# Designing a nanobody against PRTRC system protein C

Target, PRTRC system protein C from Chloroflexota (possibly a single domain): MTEQNPNTQPRIFKIGTTTIVEDESMSGKSLNEIKLNLQRTYPEVTHANIRETTLEDGSICYHFISRPGRKG

Starting nanobody, numbered sequentially along the chain: EVKLVESGGGLVQPGGSLRLSCAASGSILSFIAIGWYRQTPGKQRDLVADIILHHLKDYGDSVKGRFTISRDNTKNTVYLQMNSLKPEDTAVYYCYGQERGGTPYWGQGTQVTVSS

Predicted starting complex, target first:
């Protein structure tokens, strides 16, 4: 299915205090593919929960939230 | 390398207003994200507000509707107008800027205290 034309805005990814904006190399890749690539630089995304928010222009921001229940 | 310097913090009564400024030593046009986080003792830094891709404003849930982020590219400065301040807004406010593919630059922080 071709439901992949959400509004031509780049996707935004937040990992802790770091912001990553989709570029051409990410275009068309699934969220899971992008997560796998991000894990190479940001190991904390491996077990993170992902929460979506929508910004005023329709851009989707994916927040990678570390699991808080794990101590030590 | 860009340096960020915050100003405008201080003591204010509940319901009051403050305006924070963050002056950059270089062009802020290189930042794909620029804005403010805050931190209370013993807590992690929380997003207050930032501007993404030079125009997309993002706000933390607890400040939405009360705080406004803006920028002046000719002065390489970002502002945070804080209205209807509450005691829970008491924190150190950090300016940050992040270039594409980079890690954030951080200012030294400015204390905001909201107390009777």
């Amino acid at each position: 299915m071709t439901e992949q034309n959400p509004n031509t805005q780049p996707r935004i990814f937040k990992i802790g205090t770091t912001t990553i904006v989709e570029d051409e190399s990410m275009s068309g890749k699934s969220l899971n593919e992008i997560k796998l690539n991000l894990q190479r630089t940001y190991p904390e995304v491996t077990h993170a929960n992902i929460r979506e928010t929508t910004l005023e222009d329709g851009s989707i921001c994916y927040h990678f939230i570390s699991r808080p229940g794990r101590k030590g | 390398e860009v340096k960020l310097v915050e100003s405008g913090g201080g003591l204010v009564q509940p319901g009051g207003s403050l305006r924070l400024s963050c002056a950059a030593s270089g062009s802020i046009l290189s930042f794909i994200a620029i804005g403010w986080y805050r931190q209370t003792p013993g807590k992690q830094r929380d997003l207050v507000a930032d501007i993404i891709l030079h125009h997309l404003k993002d706000y933390g849930d607890s400040v939405k509707g009360r705080f406004t982020i803006s920028r002046d590219n000719t002065k390489n400065t970002v502002y945070l107008q804080m209205n209807s301040l509450k005691p829970e807004d008491t924190a150190v406010y950090y300016c940050y800027g992040q270039e594409r593919g980079g890690t954030p630059y951080w200012g030294q922080g400015t204390q905001v205290t909201v107390s009777s």

Nothing here was measured; all structures and effects on binding were computed predictions.

## 1. I52N

Swapping I52N into CDR2 was predicted to diminish binding sharply. The isoleucine had packed against target I12, whereas the variant could not be docked reliably. A polar amide was probably a poor partner for that hydrophobic side chain. The starting design remained the current lead.

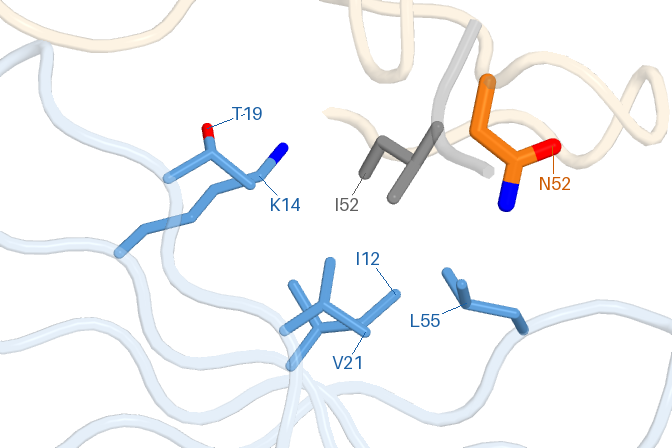
I52N near target I12, K14 and T19, with the old side chain gray, the new one orange and target residues blue. Dashes in these pictures mark polar contacts in a single prediction; only those that persist from model to model count as bonds in the text.

## 2. A33R and Q98S

Together, A33R in CDR1 and Q98S in CDR3 were predicted to diminish binding greatly. Binder A33 had rested on target T19, while Q98 had packed against target T18 and T19 and hydrogen-bonded to the T19 backbone. No trustworthy pose emerged. Arginine may have crowded the site, or serine may have been too short. Both were discarded.

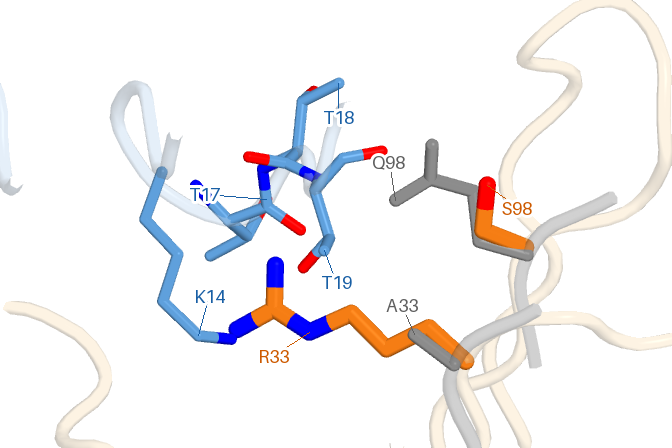
A33R and Q98S laid onto the earlier design's pose, near target T17, T18 and T19.

## 3. L53I

The CDR2 swap L53I left predicted binding essentially unchanged. Isoleucine packed against target V21 as leucine had, although binder I32 lost its contact with target T19. Either branched hydrocarbon seemed adequate here, and leucine was retained.

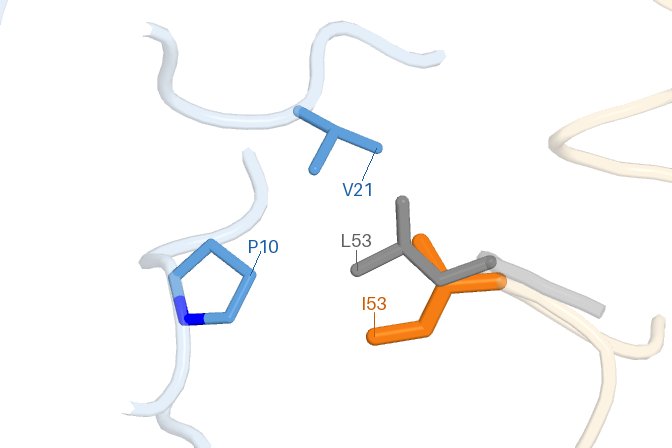
L53I beside target P10 and V21.

## 4. A33P and R100L

A variant combining A33P in CDR1 with R100L in CDR3 was predicted to diminish binding. Binder A33 had packed on target T19, and R100 had only grazed target V21 and E22. The new pose was uncertain. Proline may have distorted the backbone, or losing a positive charge near target E22 may have mattered. Neither swap was kept.

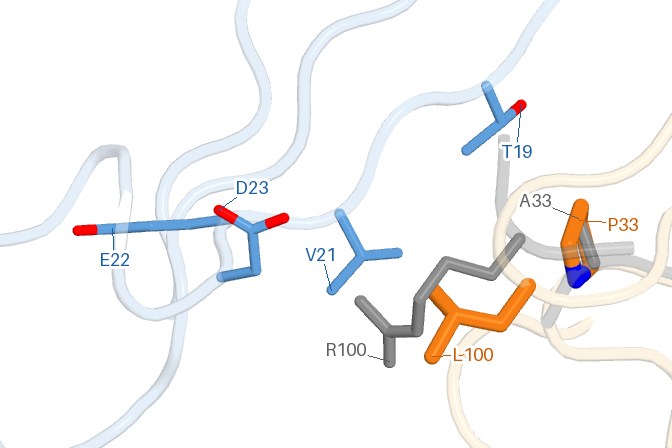
A33P and R100L near target T19, V21, E22 and D23.

## 5. L56G and P104K

Pairing L56G in CDR2 with P104K in CDR3 was predicted to boost binding. Glycine gave up leucine's packing against target L55 and D57 and merely brushed target E56. Lysine packed against and hydrogen-bonded to target T17 and T18, which proline had hardly reached. Its amine plausibly suited the threonine hydroxyls, while glycine may have let CDR2 bend more freely. The credit could not be divided, and the pair became the current lead.

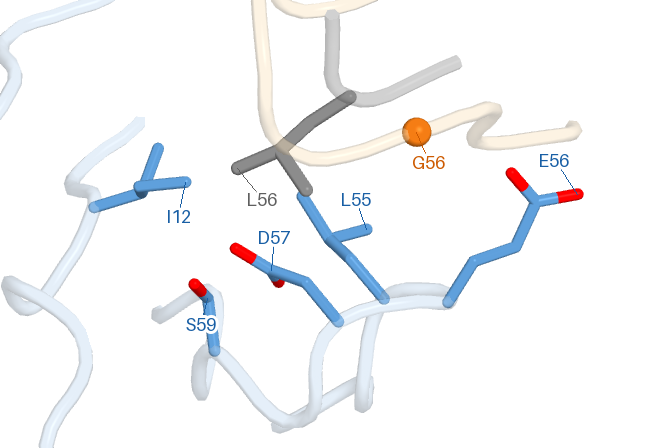
L56G near target L55, E56 and D57.

## 6. Y96H

With Y96H in CDR3, the prediction was a boost in binding. Tyrosine had made only glancing contact with target T17 and T19, whereas histidine packed against T17. The smaller ring may have fitted better beside that threonine. This variant took over as the current lead.

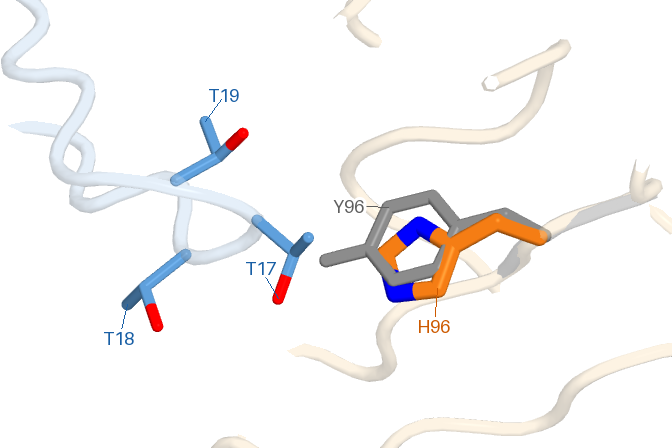
Y96H beside target T17, T18 and T19.

## 7. Q98E

Q98E, also in CDR3, was predicted to diminish binding. Glutamate kept glutamine's packing and backbone hydrogen bond at target T19, and added a hydrogen bond to the T19 side chain and packing on target T18. Among shifts elsewhere, binder Y37 gained a hydrogen bond to target K14, but binder A33 left target T19 and binder H55 left target P10 and I12. Those losses, or an unbalanced negative charge, may have outweighed the gains. The current lead kept glutamine.

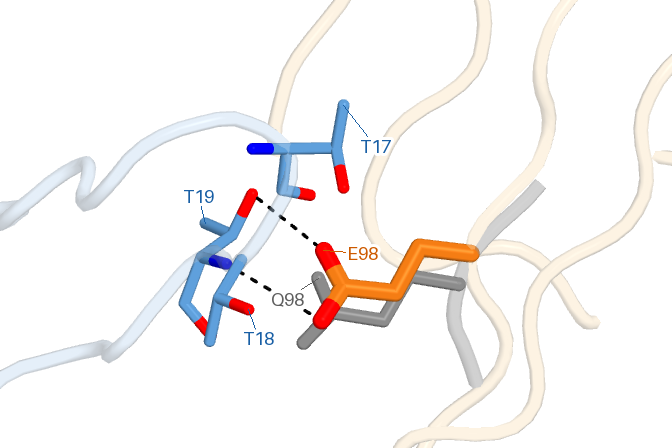
Q98E beside target T17, T18 and T19.

## 8. Q98T and K104H

The CDR3 swaps Q98T and K104H were together predicted to diminish binding substantially. Histidine preserved lysine's hydrogen bonds to target T17 and T18 and packed on both. Threonine, however, lost glutamine's hold on target T19 and only skimmed the surface. That made position 98 the likelier cause, though this variant could not separate the swaps. Both were dropped.

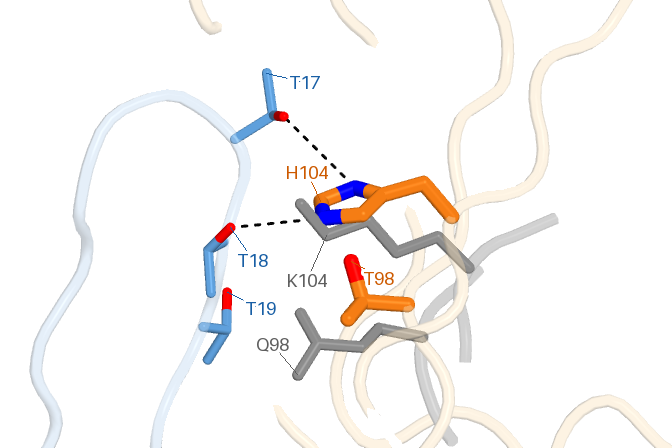
Q98T and K104H beside target T17, T18 and T19.

## 9. D50Y and G56R

Introducing D50Y and G56R into CDR2 was predicted to diminish binding severely. Binder D50 had formed a salt bridge with target K14, and G56 had lain lightly against target E56. The variant had no dependable pose. Tyrosine could not supply the negative charge, and arginine may have hindered the loop, so either could have been responsible. The current lead stood.

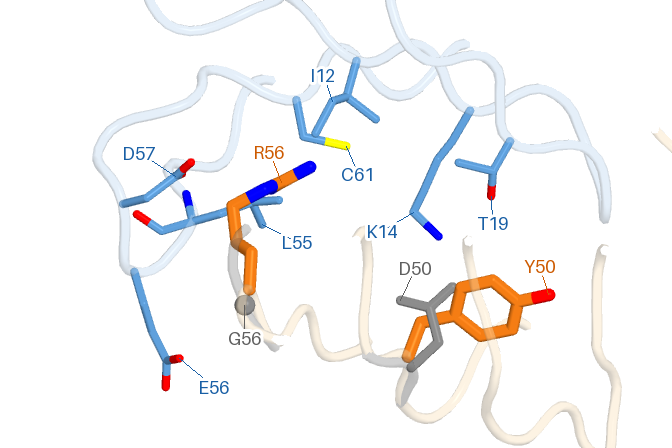
D50Y and G56R laid onto the earlier design's pose, near target K14, L55, E56 and D57.

## 10. Q98T

On its own, Q98T in CDR3 was predicted to diminish binding heavily. Threonine again lost the hydrogen bond to the target T19 backbone and scarcely met target T17 or T19. Binder I52 gained packing on target K14, while binder D58 lost its hydrogen bond to target T53. The side chain was probably too short, and this swap alone could account for the drop in variant 8. It was not kept.

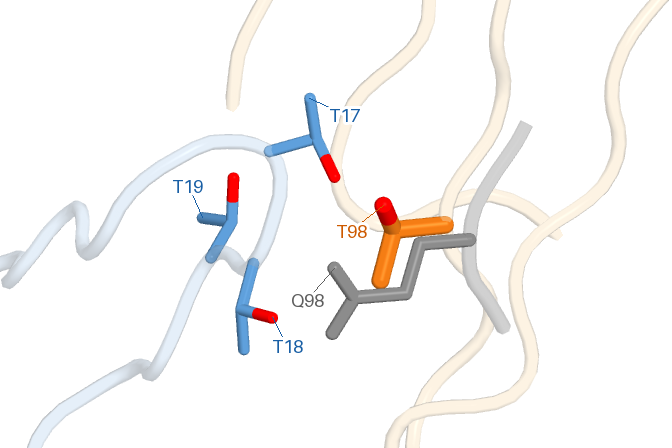
Q98T beside target T17, T18 and T19.

## 11. G56F and K104F

Phenylalanines in CDR2 and CDR3, G56F and K104F, were predicted to diminish binding by a wide margin. Glycine had sat close to target E56, and lysine had hydrogen-bonded to target T17 and T18. The complex could not be modelled with confidence. A phenyl ring cannot form those bonds and may have been too bulky at position 56, but neither swap was tested alone. Both were set aside.

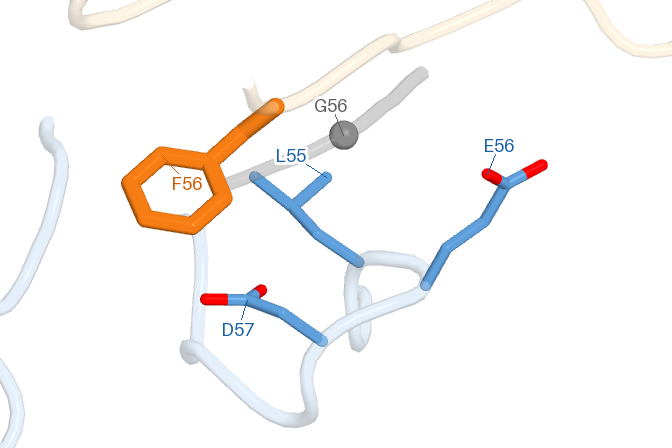
G56F near target L55, E56 and D57.

## 12. I52T

The prediction for I52T in CDR2 was diminished binding. Threonine retained isoleucine's packing on target I12 but lost target L55. Binder H55 lost contact with target P10 and a backbone hydrogen bond to target D57, while binder D58 traded its bond to target T53 for a salt bridge with target K14. As with asparagine, a smaller, more polar residue seemed to serve this hydrophobic patch poorly. Isoleucine stayed.

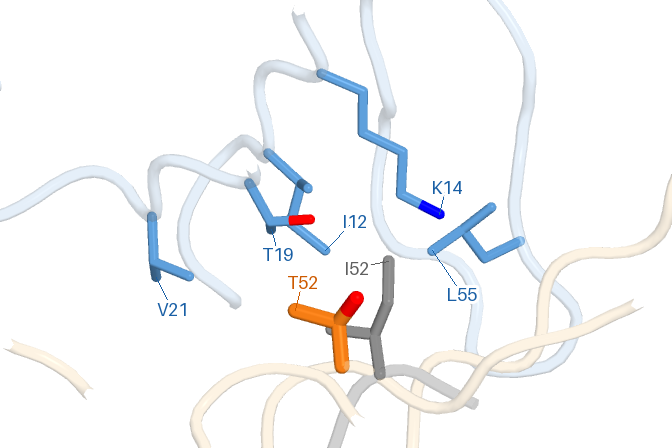
I52T near target I12, K14 and L55.

## 13. H55Y

H55Y in CDR2 was predicted to diminish binding. Histidine had packed on target P10, I12 and D57, hydrogen-bonded to target D57 and S59, and paired its backbone with that of target E56 and D57. Tyrosine kept the P10 and I12 packing and reached target V21, but made none of those hydrogen bonds. The larger ring probably could not sit in the same polar niche. The current lead was unchanged.

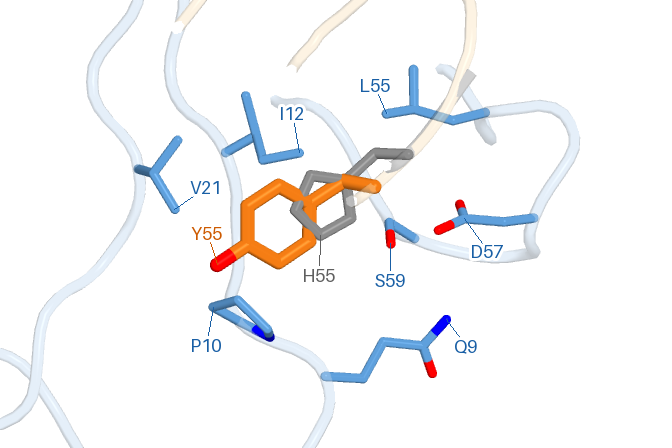
H55Y among target P10, I12, V21, D57 and S59.

## 14. I32R and Q98E

Combining I32R in CDR1 with Q98E in CDR3 was predicted to boost binding. Isoleucine had only brushed target T19 and V21, whereas arginine packed on T19 and hydrogen-bonded to its backbone. Glutamate repeated its contacts with target T18 and T19 from variant 7, and this time binder H55 kept its packing.

Since Q98E alone had been unfavorable in the same background, adding arginine made the difference, perhaps by balancing glutamate's charge as well as gripping the target. I32R was never tried alone. The pair became the current lead.

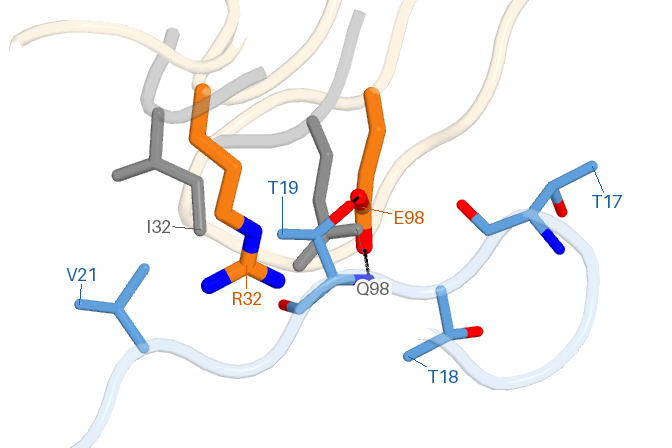
I32R and Q98E around target T17, T18, T19 and V21.

## 15. K57V

Predicted binding was diminished by K57V in CDR2. Lysine had packed against target E56, while valine made only faint contact with target L55 and E56. A long, positive side chain probably suited that acidic neighbor better, and lysine was retained.

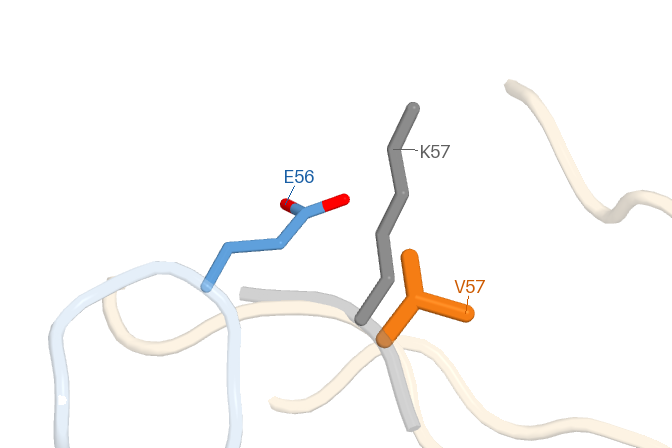
K57V beside target E56.

## 16. D58L

D58L in CDR2 was predicted to boost binding. Aspartate had hydrogen-bonded to target T53 and H63 and packed on target T53 and L55. Leucine instead packed against target K14, T53 and C61. Binder L47 gained contact with target H63 and binder K57 a backbone hydrogen bond to target E56, though binder I52 lost target L55. Covering this strand surface with hydrocarbon was apparently worth more than aspartate's polar bonds. The swap joined the current lead.

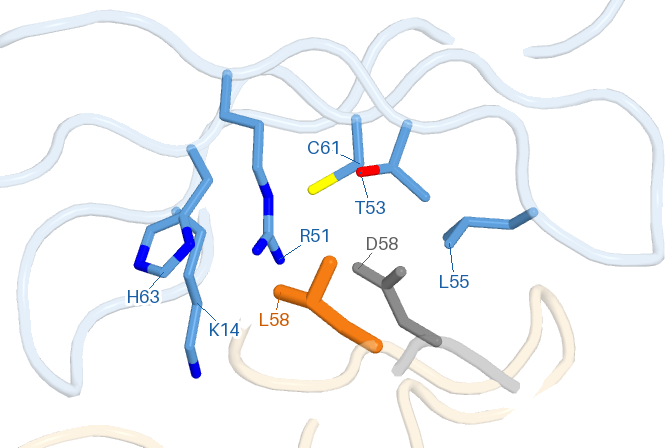
D58L among target K14, T53, L55, C61 and H63.

## 17. H55M

H55M in CDR2 was predicted to diminish binding drastically. Histidine had linked target P10 and I12 with the region from E56 to S59, and with methionine no reliable pose was found. Like tyrosine, methionine presumably could not match the compact ring's combination of packing and hydrogen bonding. Histidine stayed.

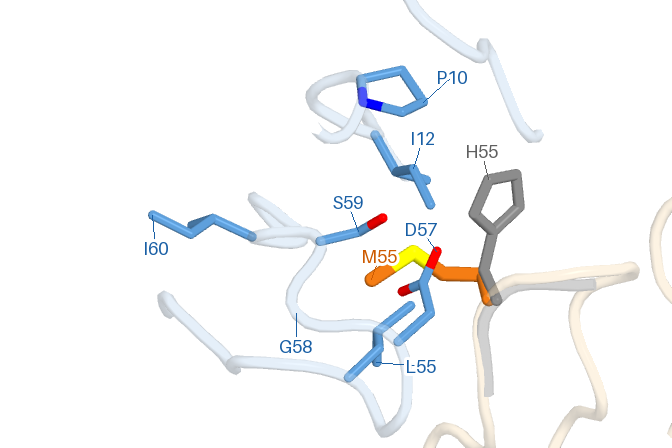
H55M laid onto the earlier design's pose, near target P10, I12, D57 and S59.

## The final design and what the target favored

Variant 16 was the best overall, carrying I32R, L56G, D58L, Y96H, Q98E and P104K. It had a confidently modelled interface and was predicted to bind far better than the starting nanobody.

Final sequence: EVKLVESGGGLVQPGGSLRLSCAASGSILSFRAIGWYRQTPGKQRDLVADIILHHGKLYGDSVKGRFTISRDNTKNTVYLQMNSLKPEDTAVYYCHGEERGGTKYWGQGTQVTVSS

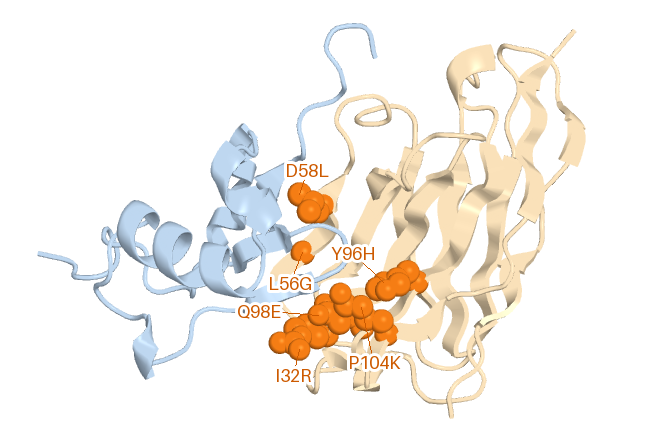
The final complex, with the target pale blue, the binder pale orange and side chains that differ from the start as orange spheres.

Along target T17 to T19, the predictions favored long polar side chains: binder R32 and E98 together at the T19 backbone, and K104 at T17 and T18. Binder H96 packed on target T17, as did framework Y37 and W106.

In CDR2, they favored hydrophobic I52 against target I12 and L58 against target K14, T53 and C61. Binder H55 anchored the loop at target D57 and S59, with K57 beside target E56 and glycine, never tested alone, at position 56. Binder D50 and D61 formed salt bridges with target K14 and R51, respectively.

The predictions argued against small polar residues at binder position 52, replacing H55, valine at 57, threonine at 98, and E98 without R32. Less certainly, because these came only in paired swaps, they disfavored replacing A33 or D50, bulky residues at 56 and phenylalanine at 104.